# Editing a minibinder against a DinB-like protein

A histidine from one of the target's helices sits in the thick of this site, where the starting binder meets it with both an aspartate and aromatic rings. The target is a DinB-like domain-containing protein from Bacillus manliponensis, and the binder is a helical miniprotein of 64 residues.

Target sequence: MLKEKEEIVTHHLEAINWVYALRTLTEEQWRQPLQKEKWSTSEIIGHLICWDQFVLRKRIPYFFTNESMPSSPDAKIVNDEAAAKTRQSEQIATITEFVETRRQLLDALYEIDRDLWLQDILVGTKRLTLYEYFLGLAKHDRHHFEQIVSKITNGGFIGK

Starting binder: LKPLTPAHEAYLAALRARLAAMPPEETEERQTLRNFIREVQRTAQRASDDALDDSDERFIRRFF

Predicted complex (target, then binder):
């Protein structure tokens, strides 16, 4: 297996397990803002769901076609709507939706031919390899996972 | 992988103590806690090398 593809696939398998383990949080830990006026763990996971759905629907199907790739949506609008939806959802429902959505993403990645992973794609005006694109998404995941772990290890509360 | 900080070590030690206090036969809750401990350790050992102060919107514009 191509090393670059294996690295990305491994990341997503780890992310699924990592987020699934958050079902052991109390509802207070799940809903408490990580810092004053910042997202809670719930809102962080909820926005990851929406961006996974965007990648599944509006990025992956276009990478190797002659069709124009859709424009990126306004990130603030998407994030605010995802956070609002997640505040109205049960903890286990949000975690289940993340796991299911990320498995769909993982399945789509398995179907991408190993020879395509080092090929260039165009995302808007940016040229990068498919591998580099998914490295960026993995960095986004790890950034958020670090935020969550930092708060849990500090007793889970910094001001509202 | 980075060495764990004292705070991460203390948190992991507390989680392991909780696991050891659970009934000795493996239950679904015990397995879930083991998985969580493993993932906390892995995430903590990776986290600070890539910690950026960028807002989420900046990450989204850059990578999505």
């Amino acid at each position: 297996m191509l090393k670059e593809k294996e690295e990305i696939v491994t990341h997503h398998l780890e992310a699924i397990n990592w987020v699934y383990a958050l079902r052991t949080l109390t509802e207070e830990q799940w809903r408490q803002p990580l810092q004053k006026e910042k997202w809670s763990t719930s809102e962080i996971i909820g926005h990851l769901i929406c961006w996974d759905q965007f990648v599944l629907r509006k990025r992956i199907p276009y990478f190797f076609t002659n069709e124009s790739m859709p424009s990126s949506p306004d990130a603030k609008i998407v994030n605010d709507e995802a956070a609002a939806k997640t505040r109205q959802s049960e903890q286990i429902a949000t975690i289940t939706e993340f796991v299911e959505t990320r498995r769909q993403l993982l399945d789509a990645l398995y179907e991408i031919d190993r020879d395509l992973w080092l090929q260039d794609i165009l995302v808007g005006t940016k040229r990068l390899t498919l591998y580099e694109y998914f490295l960026g998404l993995a960095k986004h995941d790890r950034h958020h996972f670090e935020q969550i772990v930092s708060k849990i290890t500090n007793g889970g509360f910094i001001g509202k | 992988l980075k060495p764990l900080t004292p705070a991460h070590e203390a948190y992991l030690a507390a989680l392991r103590a909780r696991l050891a206090a659970m009934p000795p036969e493996e239950t679904e809750e015990r397995q879930t806690l083991r998985n969580f401990i493993r993932e906390v350790q892995r995430t903590a050992q990776r986290a600070s090398d890539d910690a950026l102060d960028d807002s989420d919107e900046r990450f989204i514009r850059r990578f999505f």

Every structure and binding outcome here comes from computation, and nothing is measured.

The histidine is target H140, and it lies against the binder's helix 3 and tail. Binder helix 2 runs past target W18 and A21, while helix 1 reaches target T153. Each trial edits the baseline, meaning the best design so far.

## The tail and helix 2

Trial 1 scores the T32→K and F64→K variant, and the predicted verdict is detrimental. In the baseline, T32 on helix 2 hydrogen-bonds to target R23, and the terminal F64 rests among target W51, V55, L137 and H140. The variant has no reliable pose, so its contacts cannot be read. One lysine may be repelled by the arginine and the other may suit a hydrophobic pocket poorly, but the effects cannot be separated. Both edits are dropped.

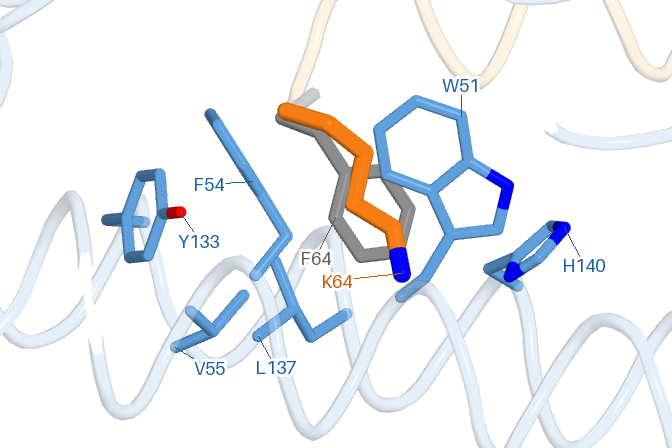
F64→K near target W51, V55, L137 and H140, with the old side chain gray, the new one orange and target residues blue. The close-ups each come from a single predicted structure, whose polar contacts are dashed; the text goes by what most predictions agree on, which may be fewer bonds.

Trial 2 makes F63→M at the end of helix 3, and the takeaway is that predicted binding improves. The phenylalanine lies against target G136. Methionine only grazes that residue, along with target K126, L128, E132, Y133 and L137, while binder F59 moves from target H143 onto G136. A flexible chain may let the helix settle better than a rigid ring does. M63 joins the baseline.

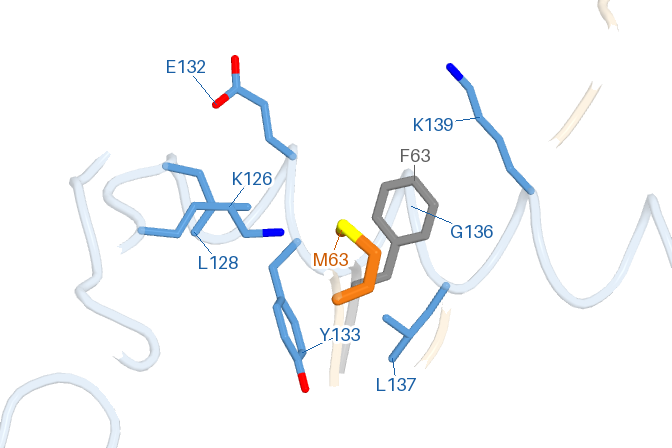
F63→M among target K126, L128, Y133 and G136.

In trial 3, E39→V on helix 2 appears to boost predicted binding greatly. Glutamate lies against target W18, whereas valine touches both W18 and A21. Binder N35 also gains a hydrogen bond to target N17, and binder D50 meets target K139. The likely advantage is that a compact hydrocarbon covers this nonpolar patch without burying a charge. V39 is carried forward.

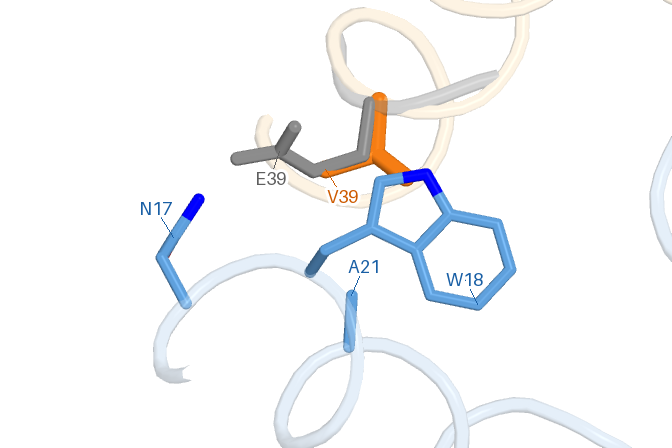
E39→V beside target N17, W18 and A21.

## Helix 3 and the loop before it

Trial 4 tests R62→S, and its computed effect is inconsequential. The arginine on helix 3 sits close to the like charge of target K126. Serine removes that pairing and makes a backbone hydrogen bond to the lysine. However, the hydrogen bonds from binder S48 to target E146 and from the F64 backbone to target Y133 disappear, so gains and losses may cancel. The baseline keeps R62.

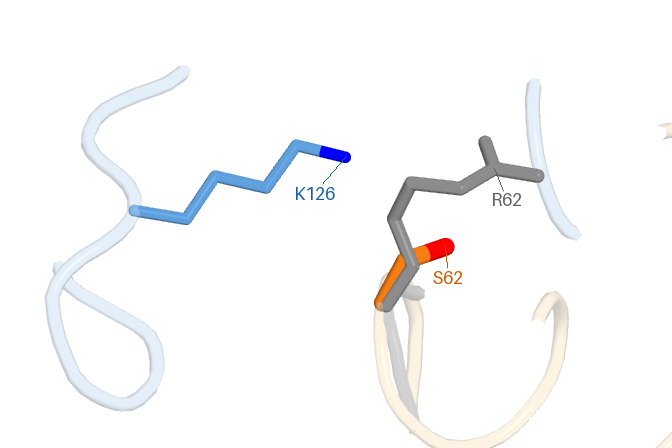
R62→S next to target K126.

Trial 5 pairs L52→D with F59→Y, and predicted binding deteriorates sharply. Loop residue L52 leans on target H143, while aspartate finds no lasting partner. On helix 3, tyrosine keeps the phenylalanine's contacts with target G136 and H140 and adds a hydrogen bond to the G136 backbone. Losing the leucine's nonpolar cover is a plausible cost, though the new hydroxyl could also be unwelcome. Neither edit is kept.

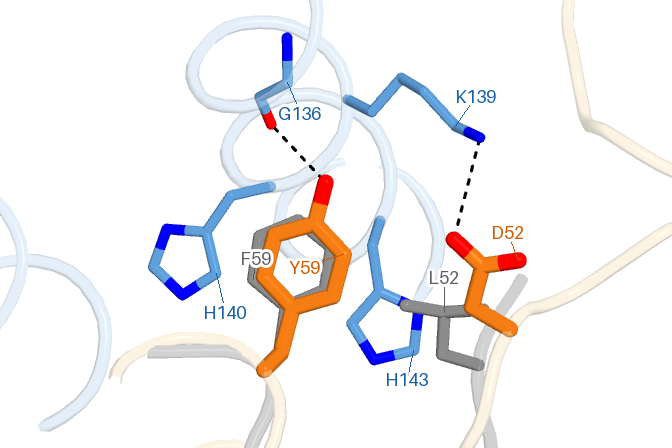
L52→D and F59→Y by target G136, K139, H140 and H143.

In trial 6, L52→A with D56→V appears to compromise modelled binding severely. Alanine also loses the contact with target H143. D56, on helix 3, hydrogen-bonds to target H47, N79, H140 and H144, and valine retains only its contact with target W39. Binder F64 slips off target H140 as well. Placing a hydrocarbon against this polar cluster probably strands its hydrogen-bonding groups, but the loss of L52 may contribute. The baseline stands.

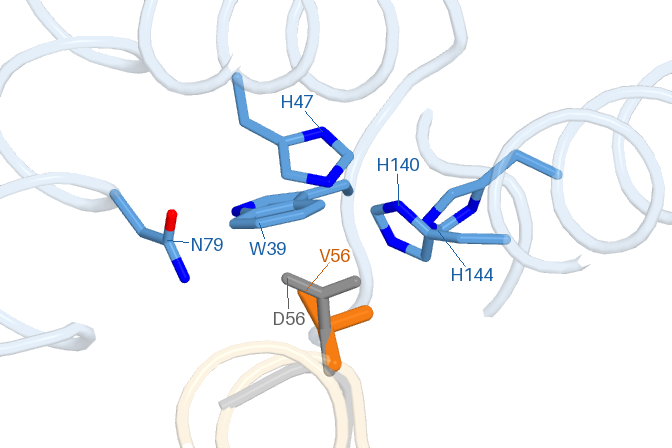
D56→V facing target W39, H47, N79, H140 and H144.

## The rim of the interface

Trial 7 scores A14→E on helix 1 as inconsequential for predicted binding. Alanine touches target I158, near the end of the target chain, and glutamate makes no stable contact. That small patch seems to contribute little. The binder's S48 hydrogen bond to target E146 is also lost without evident cost. A14 stays.

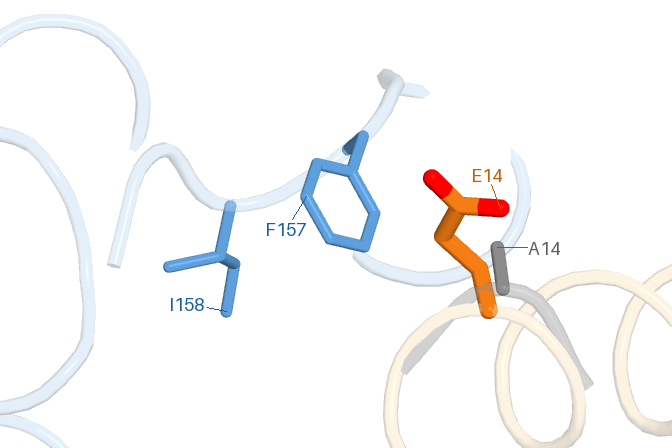
A14→E near target F157 and I158.

For trial 8, A51→E, the takeaway is that computed binding holds steady. This loop alanine has no persistent target contact, and glutamate just brushes target K139. Opposite charges could attract here, but such a glancing approach probably offers little in competition with water. The edit is not adopted.

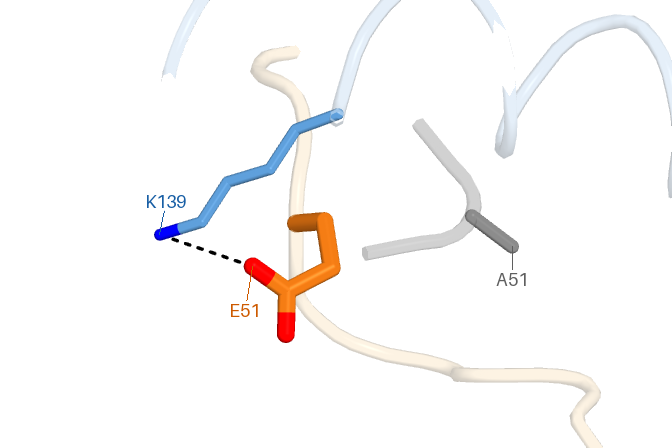
A51→E near target K139, with the old binder laid onto the new pose.

## Helices 1 and 2

In trial 9, Y11→E with T43→I appears to weaken predicted binding greatly. Y11 on helix 1 covers target I152, T153 and I158 and hydrogen-bonds to the backbone of target F157. Glutamate reaches only T153. T43 on helix 2 hydrogen-bonds to target W18 and fits against target F145, E146 and V149. Isoleucine touches W18 and F145 but has no hydroxyl to make that bond.

Binder T32 and N35 also lose their hydrogen bonds to target R23 and N17, suggesting that helix 2 shifts. Either edit could be responsible, and both are dropped.

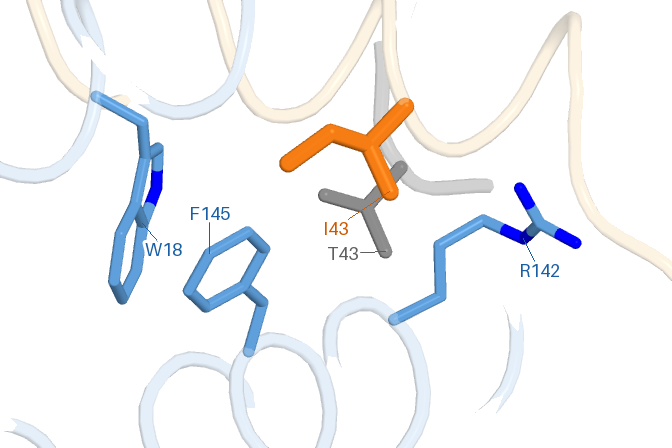
T43→I by target W18, R142 and F145, with the old binder laid onto the new pose.

Trial 10 scores F36→H with R46→Y, both on helix 2, and the predicted verdict is strongly detrimental. F36 normally rests on target A21, T24 and L25, and R46 forms a salt bridge with target E14. No trustworthy placement emerges for the variant. Histidine is a more polar cover for the patch, and tyrosine cannot supply the positive charge, so either change might unseat the helix. The baseline is unchanged.

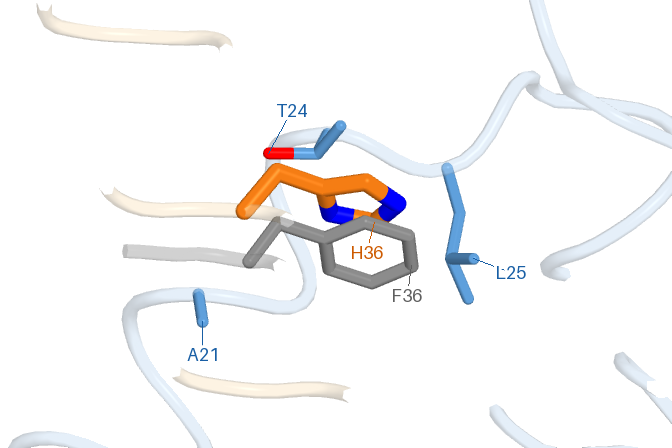
F36→H by target A21, T24 and L25, with the variant laid onto the earlier design's pose.

## The W51 pocket and the W18 patch

Trial 11 makes F64→L, and modelled binding holds steady. Leucine keeps the contacts with target W51 and L137, gives up V55 and H140, and lies against Y133. Its backbone still hydrogen-bonds to target R59, with S72 replacing Y133 as the other partner. The pocket evidently accepts a nonpolar side chain without a ring. F64 remains in the baseline.

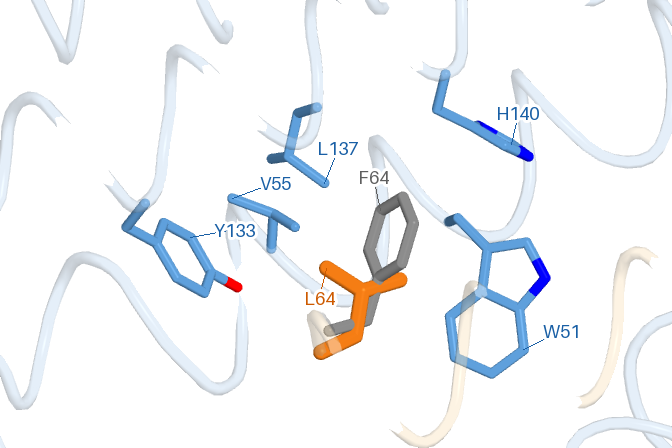
F64→L among target W51, V55, Y133, L137 and H140.

In trial 12, V39→A with R62→I appears to compromise predicted binding. Alanine still touches target W18 and gains a backbone hydrogen bond to it, but it loses target A21, and binder N35 lets go of target N17. Isoleucine removes the like charge near target K126 and scarcely reaches that residue. Since serine is tolerated at 62, an underfilled patch at 39 is the likelier cause, though neither edit is tested alone. Both are discarded.

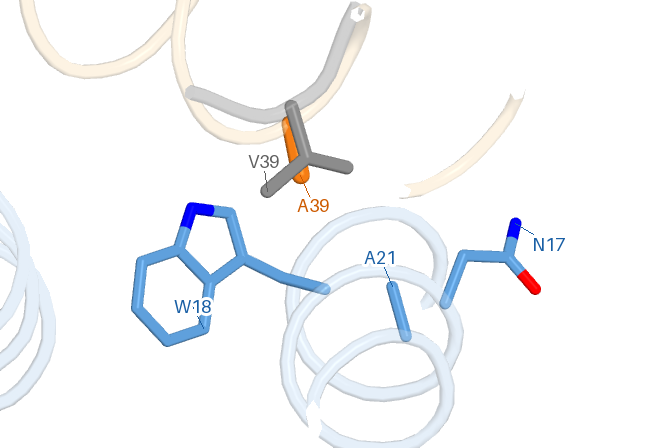
V39→A beside target N17, W18 and A21.

Trial 13 scores V39→R, and the computed verdict is strongly detrimental. Valine fits against target W18 and A21, whereas the arginine variant cannot be placed with confidence. Together with the glutamate result, this suggests that the patch disfavors long, charged side chains of either sign. V39 stays.

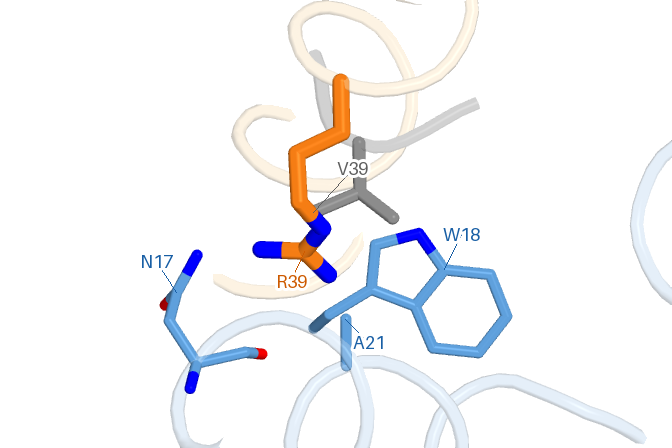
V39→R by target N17, W18 and A21, with the variant laid onto the earlier design's pose.

## Helix 3, helix 1 and the tail

For trial 14, R61→F, the takeaway is that predicted binding holds steady. The arginine on helix 3 only skims target A75, and phenylalanine makes no lasting contact. A hydrophobic ring presumably earns nothing without a surface to cover. The baseline keeps R61.

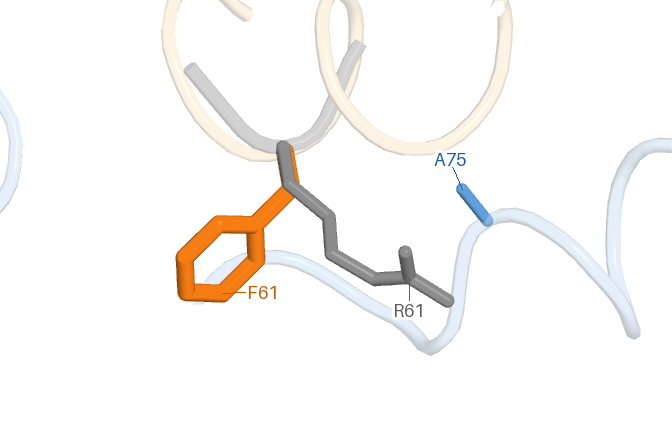
R61→F near target A75.

In trial 15, A14→Q appears neutral for modelled binding. Alanine's contact with target I158 becomes a faint touch from glutamine. As with glutamate, a longer polar side chain makes little difference at this spot on helix 1, and the edit is left out.

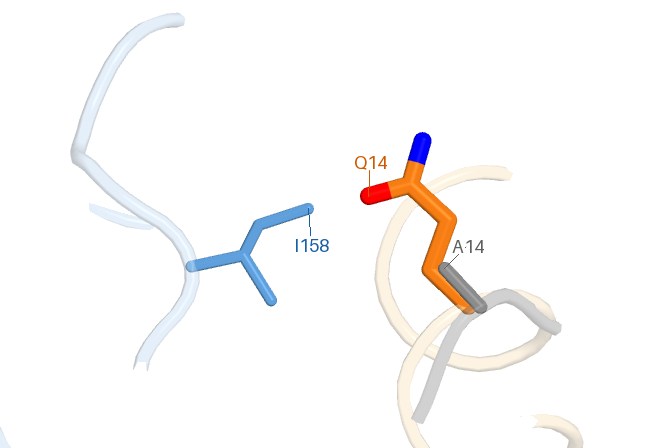
A14→Q beside target I158.

Trial 16 scores A7→D with F64→Y, and the predicted verdict is beneficial. On helix 1, alanine grazes target T153 and N154, and aspartate does the same while also brushing G155. Tyrosine preserves the phenylalanine's contacts with target W51, V55, L137 and H140 and its backbone hydrogen bonds to R59 and Y133. It also adds a hydrogen bond to H140. That bond is an attractive explanation, but the gain belongs to the pair, since neither edit is isolated. Both are kept.

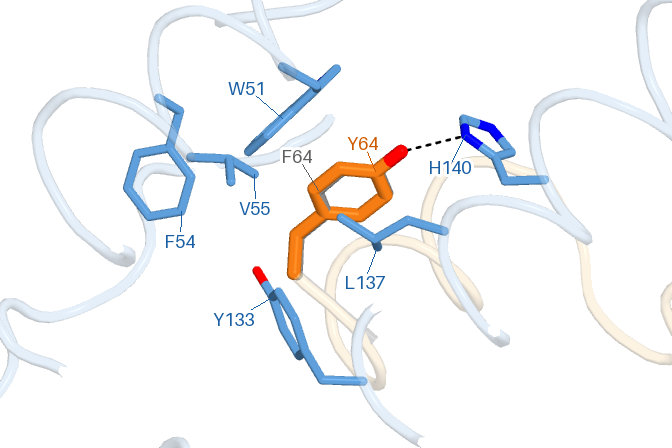
F64→Y among target W51, V55, Y133, L137 and H140.

## What this target wants from a binder

The best design carries A7→D, E39→V, F63→M and F64→Y. Its interface is confidently modelled, and its predicted binding is far better than that of the starting binder.

Final binder: LKPLTPDHEAYLAALRARLAAMPPEETEERQTLRNFIRVVQRTAQRASDDALDDSDERFIRRMY

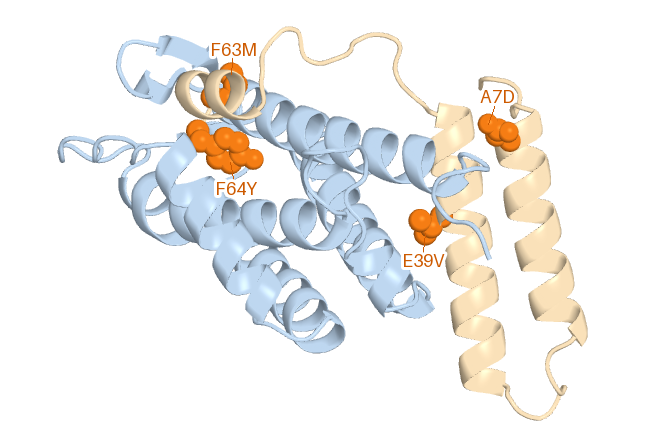
The whole final complex, with the target pale blue, the binder pale orange and side chains that differ from the start as orange spheres.

The clearest preference in the predictions is for a compact hydrophobic residue at binder position 39, against target W18. Valine does best of those tried, and long charged residues should be avoided. Position 63 favors methionine over phenylalanine. Position 64 suits a sizeable, largely nonpolar side chain in the target W51 pocket: leucine matches phenylalanine, and tyrosine, tested alongside D7, can also hydrogen-bond to target H140.

The predictions also favor keeping binder D56 against the target's histidine cluster, T43 hydrogen-bonded to target W18, and R46 paired with target E14. Binder Y11, F36, L52 and F59 supply the surrounding nonpolar cover. This evidence is less direct, because each is changed only as part of a pair, although all those pairs fare much worse.

Binder positions 14, 51, 61 and 62 tolerate the single edits tried but gain nothing from them. Overall, the predictions favor a close nonpolar fit with the polar anchors intact, and give little reward for extra charge or bulk at those outlying positions.